Mutating an antibody Fv against a YwqK family antitoxin

The target was the YwqK family toxin-antitoxin system antitoxin from Mucilaginibacter sp. PPCGB 2223, possibly a single domain of it.

Target sequence (residues unprefixed): MEGVNTIANHNFNGISRHYFESGKIKSIENIADGKANGEVRNFREDGTIEGVQHYVNGAREGRQVVYFETGKIKVDANYKGGQPDGEVKIYNEDGTLFGIKIYKDGQEMSRQKF

Starting Fv (heavy chain H: and light chain L:, each numbered sequentially): VH: EVQLLESGPELVRLGASVKVSCKASGYNFTDDYIYWVKQSHGKSLEWIGYIFVIADLTSYNQKFKGKATLTVDKSSSTAFMHLNSLTSEDSAVYYCAREDFSGSAGGYPEYWGQGTSVTVSS VL: DIVMTQAAPSVPVTPGESVSISCRSSKSLKSINGKNSLYWFLQRPGQSPQLLIYRASTRFSGVPDRFSGSGSGTAFTLRISKVEAEDVGVYYCMQEKEVPFTFGGGTKLDVK

All structures and binding outcomes here were computed, and none was measured.

The first candidate was L:E96Y, in CDR-L3, where the glutamate lay against R111 and formed salt bridges with R111 and K113. The interaction was predicted to lose strength against the baseline, the best design so far. The variant could not be placed reliably on the target, perhaps because a bulky, neutral tyrosine could not balance those positive charges.

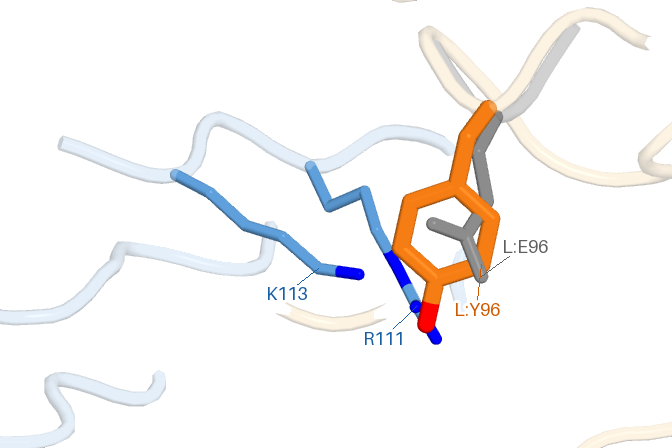
L:E96Y laid onto the earlier pose beside R111 and K113, with the old side chain gray, the new one orange and target residues blue. Throughout, dashed lines are the polar contacts of just the one model drawn; some don't hold up in repeat predictions, and the text doesn't count them.

L:N33H changed a CDR-L1 asparagine that hydrogen-bonded to the K113 backbone and rested on F114. Binding was expected to be neither stronger nor weaker, so the baseline stood. Histidine kept only the F114 contact, but a new hydrogen bond from L:Y39 to K113 may have compensated.

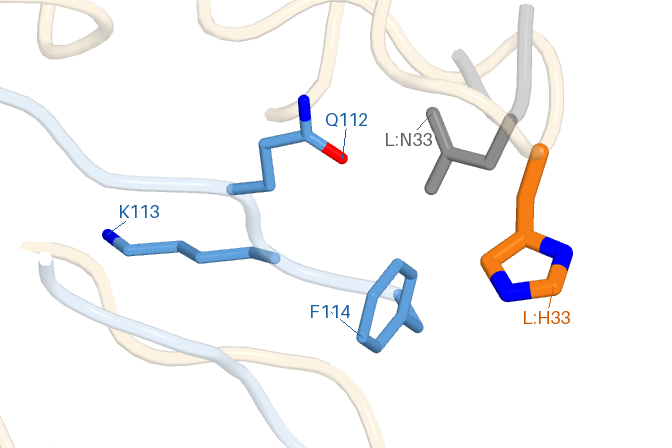
L:N33H with Q112, K113 and F114.

H:D31S replaced the CDR-H1 aspartate that formed a salt bridge with K74. In predicted binding, the advantage went to the baseline. No dependable pose emerged, which suggested that a neutral hydroxyl was a poor substitute for the charge pair in this design.

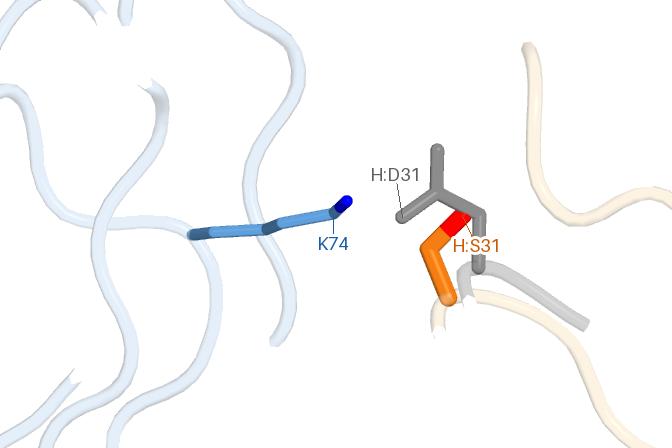
H:D31S laid onto the earlier pose beside K74.

L:S31A altered a CDR-L1 serine that only grazed Q112. Modelled affinity was unchanged, and serine stayed. Alanine settled against Q112, but trading one small side chain for another at so light a contact apparently mattered little.

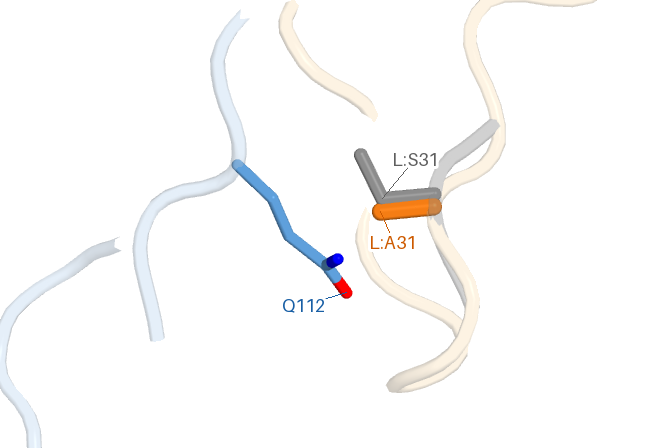
L:S31A with Q112.

H:S59L replaced a CDR-H2 serine hydrogen-bonded to Q107. The prediction was that it impaired binding, and the complex had no convincing arrangement. Leucine cannot make that side-chain bond and may have been too large for this polar spot.

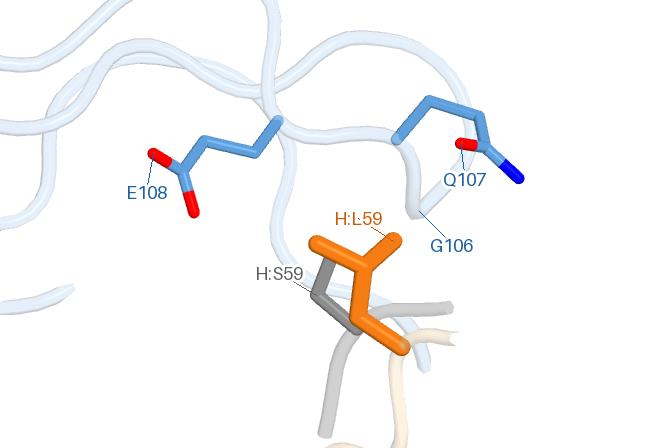
H:S59L with G106, Q107 and E108.

L:S37F changed a CDR-L1 serine with no consistent target contact. With it, the binder was expected to grip more tightly, and it became the baseline. The ring lay against K113, whose long hydrocarbon stem plausibly suited an aromatic partner. CDR-H2 also adjusted: H:A55 reached V75, the H:T58 backbone bonded to Y103 and H:S59 to E108, while H:Y50 lost its bond to Y103.

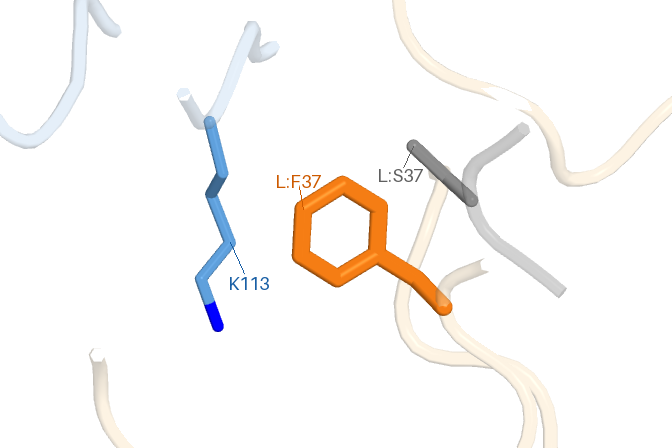
L:S37F with K113.

H:F101L replaced the CDR-H3 phenylalanine nestled against K74, I90 and F98. The predicted interaction lost a great deal of strength. Leucine retained I90 and F98 but not K74, and the recent H:A55 and H:T58 contacts disappeared, although H:Y50 bonded to Y103 and the H:A55 backbone to R60. In this baseline, the larger ring may have helped seat the neighboring loops.

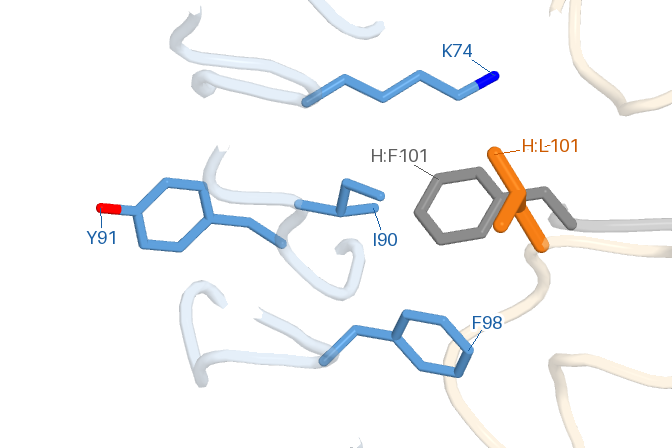
H:F101L with K74, I90, Y91 and F98.

H:F52R targeted a CDR-H2 ring resting on V75 and I90. There was reason to expect much weaker binding. The variant found no trustworthy pose, likely because it brought a charge onto a hydrophobic patch, close to the positive K74.

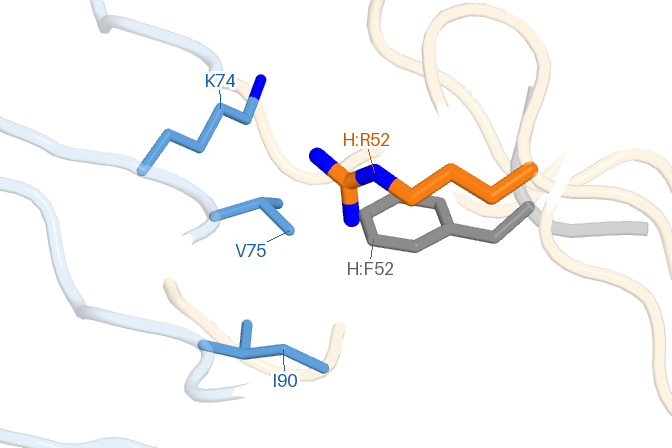
H:F52R with K74, V75 and I90.

H:S102E changed a CDR-H3 serine that had no lasting hold on the target. The computed advantage went to the variant, which became the baseline. Glutamate lay against I90 and F98 without a salt bridge, so its reach may have mattered more than its charge. H:F101 shifted away from F98 and picked up F68 and V75, and H:Y50 regained Y103, while the H:A55 contact with V75 and the H:K65 bond to Q107 lapsed.

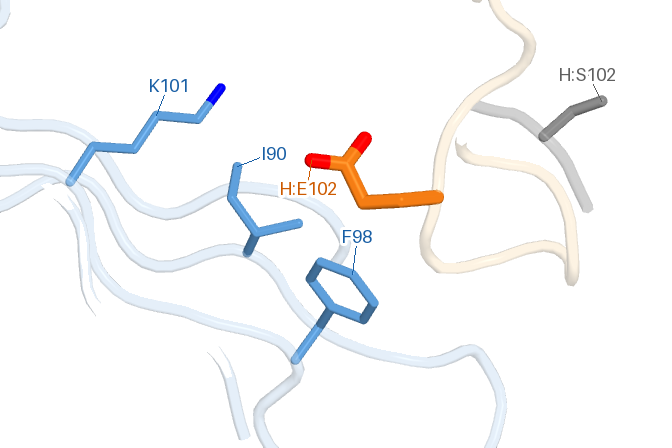
H:S102E with I90, F98 and K101, the old binder laid onto the new pose.

H:F52Y + H:A55L + L:E96D came together. Beforehand, H:F52 rested on V75, while H:A55 and L:E96 made backbone hydrogen bonds with Y79 and K113, respectively. Predicted affinity improved, and all three were carried forward. Tyrosine kept V75, aspartate formed a salt bridge with K113, and leucine covered Q53 and V66, with backbone bonds to R60 and Y79. R60 also gained a salt bridge from H:D56 and a backbone bond from H:I54, and H:T30 bonded to E50. The links from H:D56 to Y79, H:E102 to I90 and H:G103 to E93 were lost. Fuller packing and better charge pairing were plausible causes, but no single mutation could be credited.

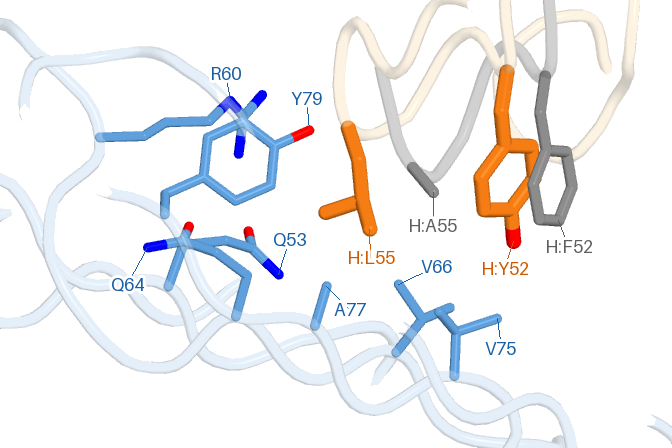
H:A55L and H:F52Y with Q53, R60, Q64, V66, V75, A77 and Y79.

H:L57M replaced a CDR-H2 leucine sitting against P84, V88 and Y103. It was predicted to improve binding and joined the baseline. Methionine touched the same residues, and H:N28 gained a hydrogen bond to E50. The flexible, unbranched chain may have fitted this hydrophobic patch better, though the contacts alone did not establish that.

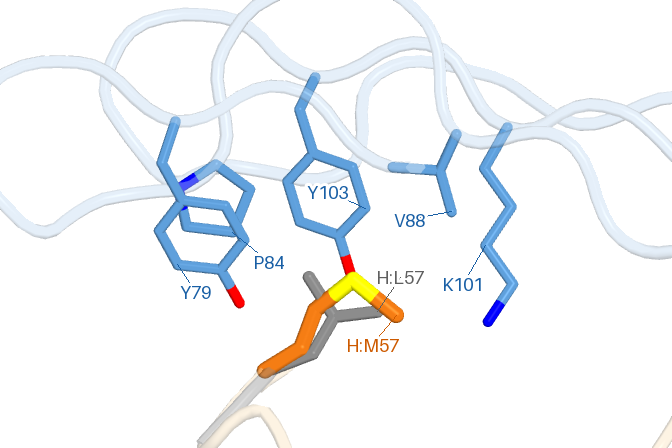
H:L57M with Y79, P84, V88, K101 and Y103.

H:Y33H + H:G107P + L:S31Y changed a CDR-H1 tyrosine hydrogen-bonded to K101, a CDR-H3 glycine skimming K113 and a serine now resting on F114. The resulting binder was expected to grip far more loosely. Histidine kept the K101 bond, proline made no stable contact, and the new tyrosine lay on K113 instead of F114. H:D31 regained its K74 salt bridge, but H:N28 lost E50, and both H:I54 and H:D56 lost R60. A stiffer loop or added bulk could have shifted the Fv, though the culprit was not isolated.

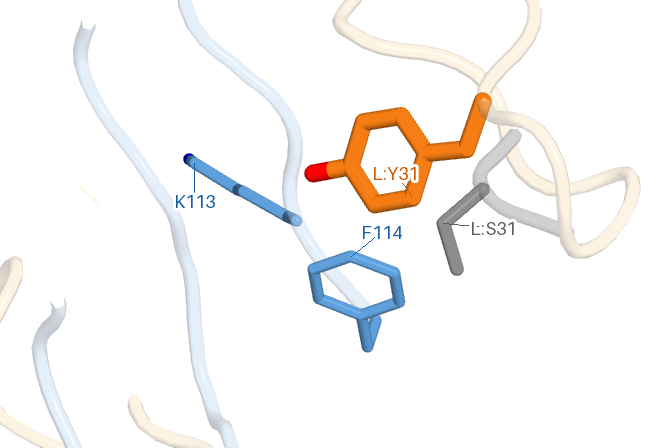
L:S31Y with K113 and F114.

H:Y52E replaced the tyrosine lying on V75. The modelled interaction became much weaker. Glutamate held no persistent contact, and H:N28 and L:S31 let go of E50 and F114. Since arginine had also fared badly here, the site seemed to need an uncharged ring rather than a charge of either sign.

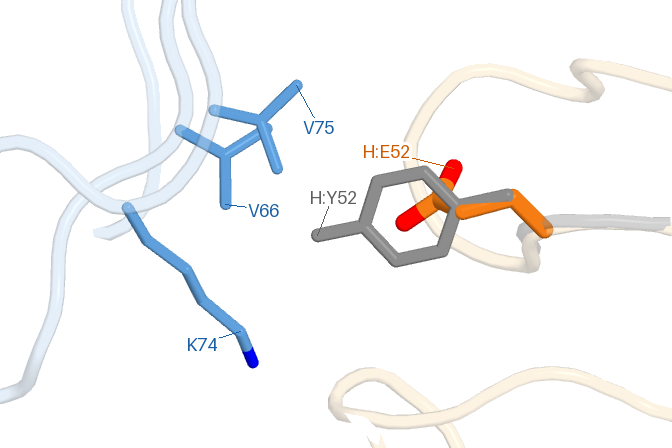
H:Y52E with V66, K74 and V75.

H:I54Q changed a CDR-H2 isoleucine that leaned on E50 and V66 and bonded to R60 through its backbone. No real change in binding was expected, and the baseline was kept. Glutamine preserved all these contacts, though H:N28 lost its E50 bond. The partly polar surroundings probably suited either side chain, and the backbone bond required neither in particular.

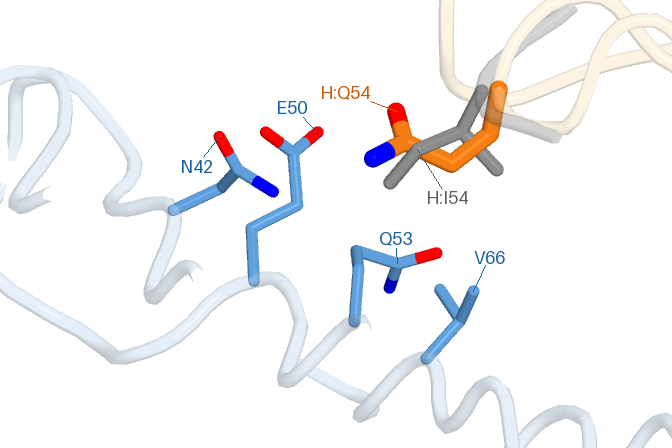
H:I54Q with N42, E50, Q53 and V66.

H:F101L was tried again, with the phenylalanine now contacting F68, K74, V75 and I90. The predicted comparison was a tie, and phenylalanine stayed. Leucine merely brushed K74, so the contacts did not explain the tolerance. Perhaps the mutations adopted since the earlier attempt had made the interface less dependent on this ring.

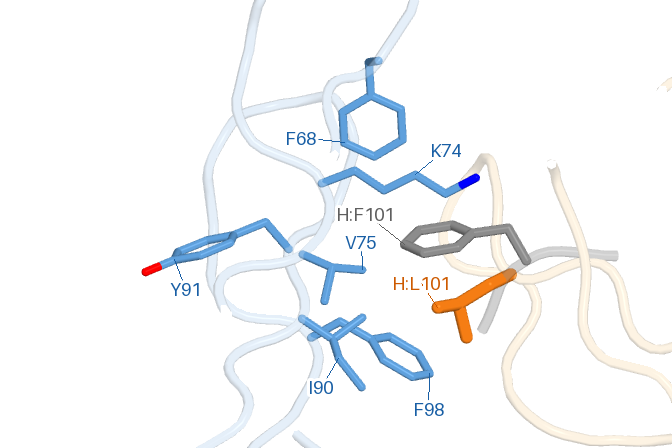
H:F101L with F68, K74, V75, I90, Y91 and F98.

H:N28R replaced the CDR-H1 asparagine hydrogen-bonded to E50. Computed affinity was retained, and the mutation was not adopted. Arginine formed a salt bridge with E69 but also pressed against the positive R44, so attraction and repulsion may have cancelled.

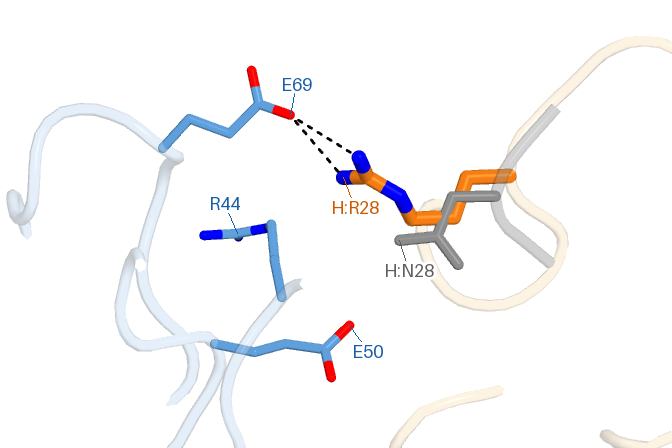
H:N28R with R44, E50 and E69.

The best design overall carried H:F52Y + H:A55L + H:L57M + H:S102E + L:S37F + L:E96D. It had a confidently modelled interface and was predicted to bind far better than the start.

Final sequence: VH: EVQLLESGPELVRLGASVKVSCKASGYNFTDDYIYWVKQSHGKSLEWIGYIYVILDMTSYNQKFKGKATLTVDKSSSTAFMHLNSLTSEDSAVYYCAREDFEGSAGGYPEYWGQGTSVTVSS VL: DIVMTQAAPSVPVTPGESVSISCRSSKSLKSINGKNFLYWFLQRPGQSPQLLIYRASTRFSGVPDRFSGSGSGTAFTLRISKVEAEDVGVYYCMQDKEVPFTFGGGTKLDVK

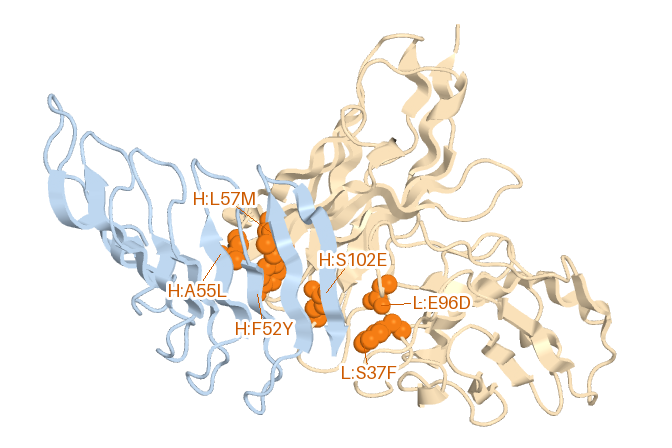
The final complex, with the target pale blue, the binder pale orange and side chains that differ from the start as orange spheres.

For this target, the predictions favor covering the hydrophobic strand surface with CDR-H2: an aromatic ring at H:52 on V75, methionine at H:57 against P84, V88 and Y103, and, with less direct evidence, leucine at H:55 over V66. Phenylalanine at H:101 is the safer choice, although its importance depended on the surrounding design. Glutamate at H:102 was also favored, despite holding no steady contact in the final model.

Around that core, the predictions favor an acid at L:96 and a ring at L:37 for K113, and a small polar residue at H:59 near Q107 and E108. Aspartate at H:31 mattered early, though its K74 salt bridge did not persist. The final model also paired H:D56 with R60 and used H:Y33 and H:Y50 to hydrogen-bond to K101, but none of these was tested alone. H:28, H:54, L:31 and L:33 tolerated the single mutations tried. The changes to avoid, by these predictions, are a charge at H:52, loss of the acid at L:96 or H:31, hydrophobic bulk at H:59, and the combination H:Y33H + H:G107P + L:S31Y.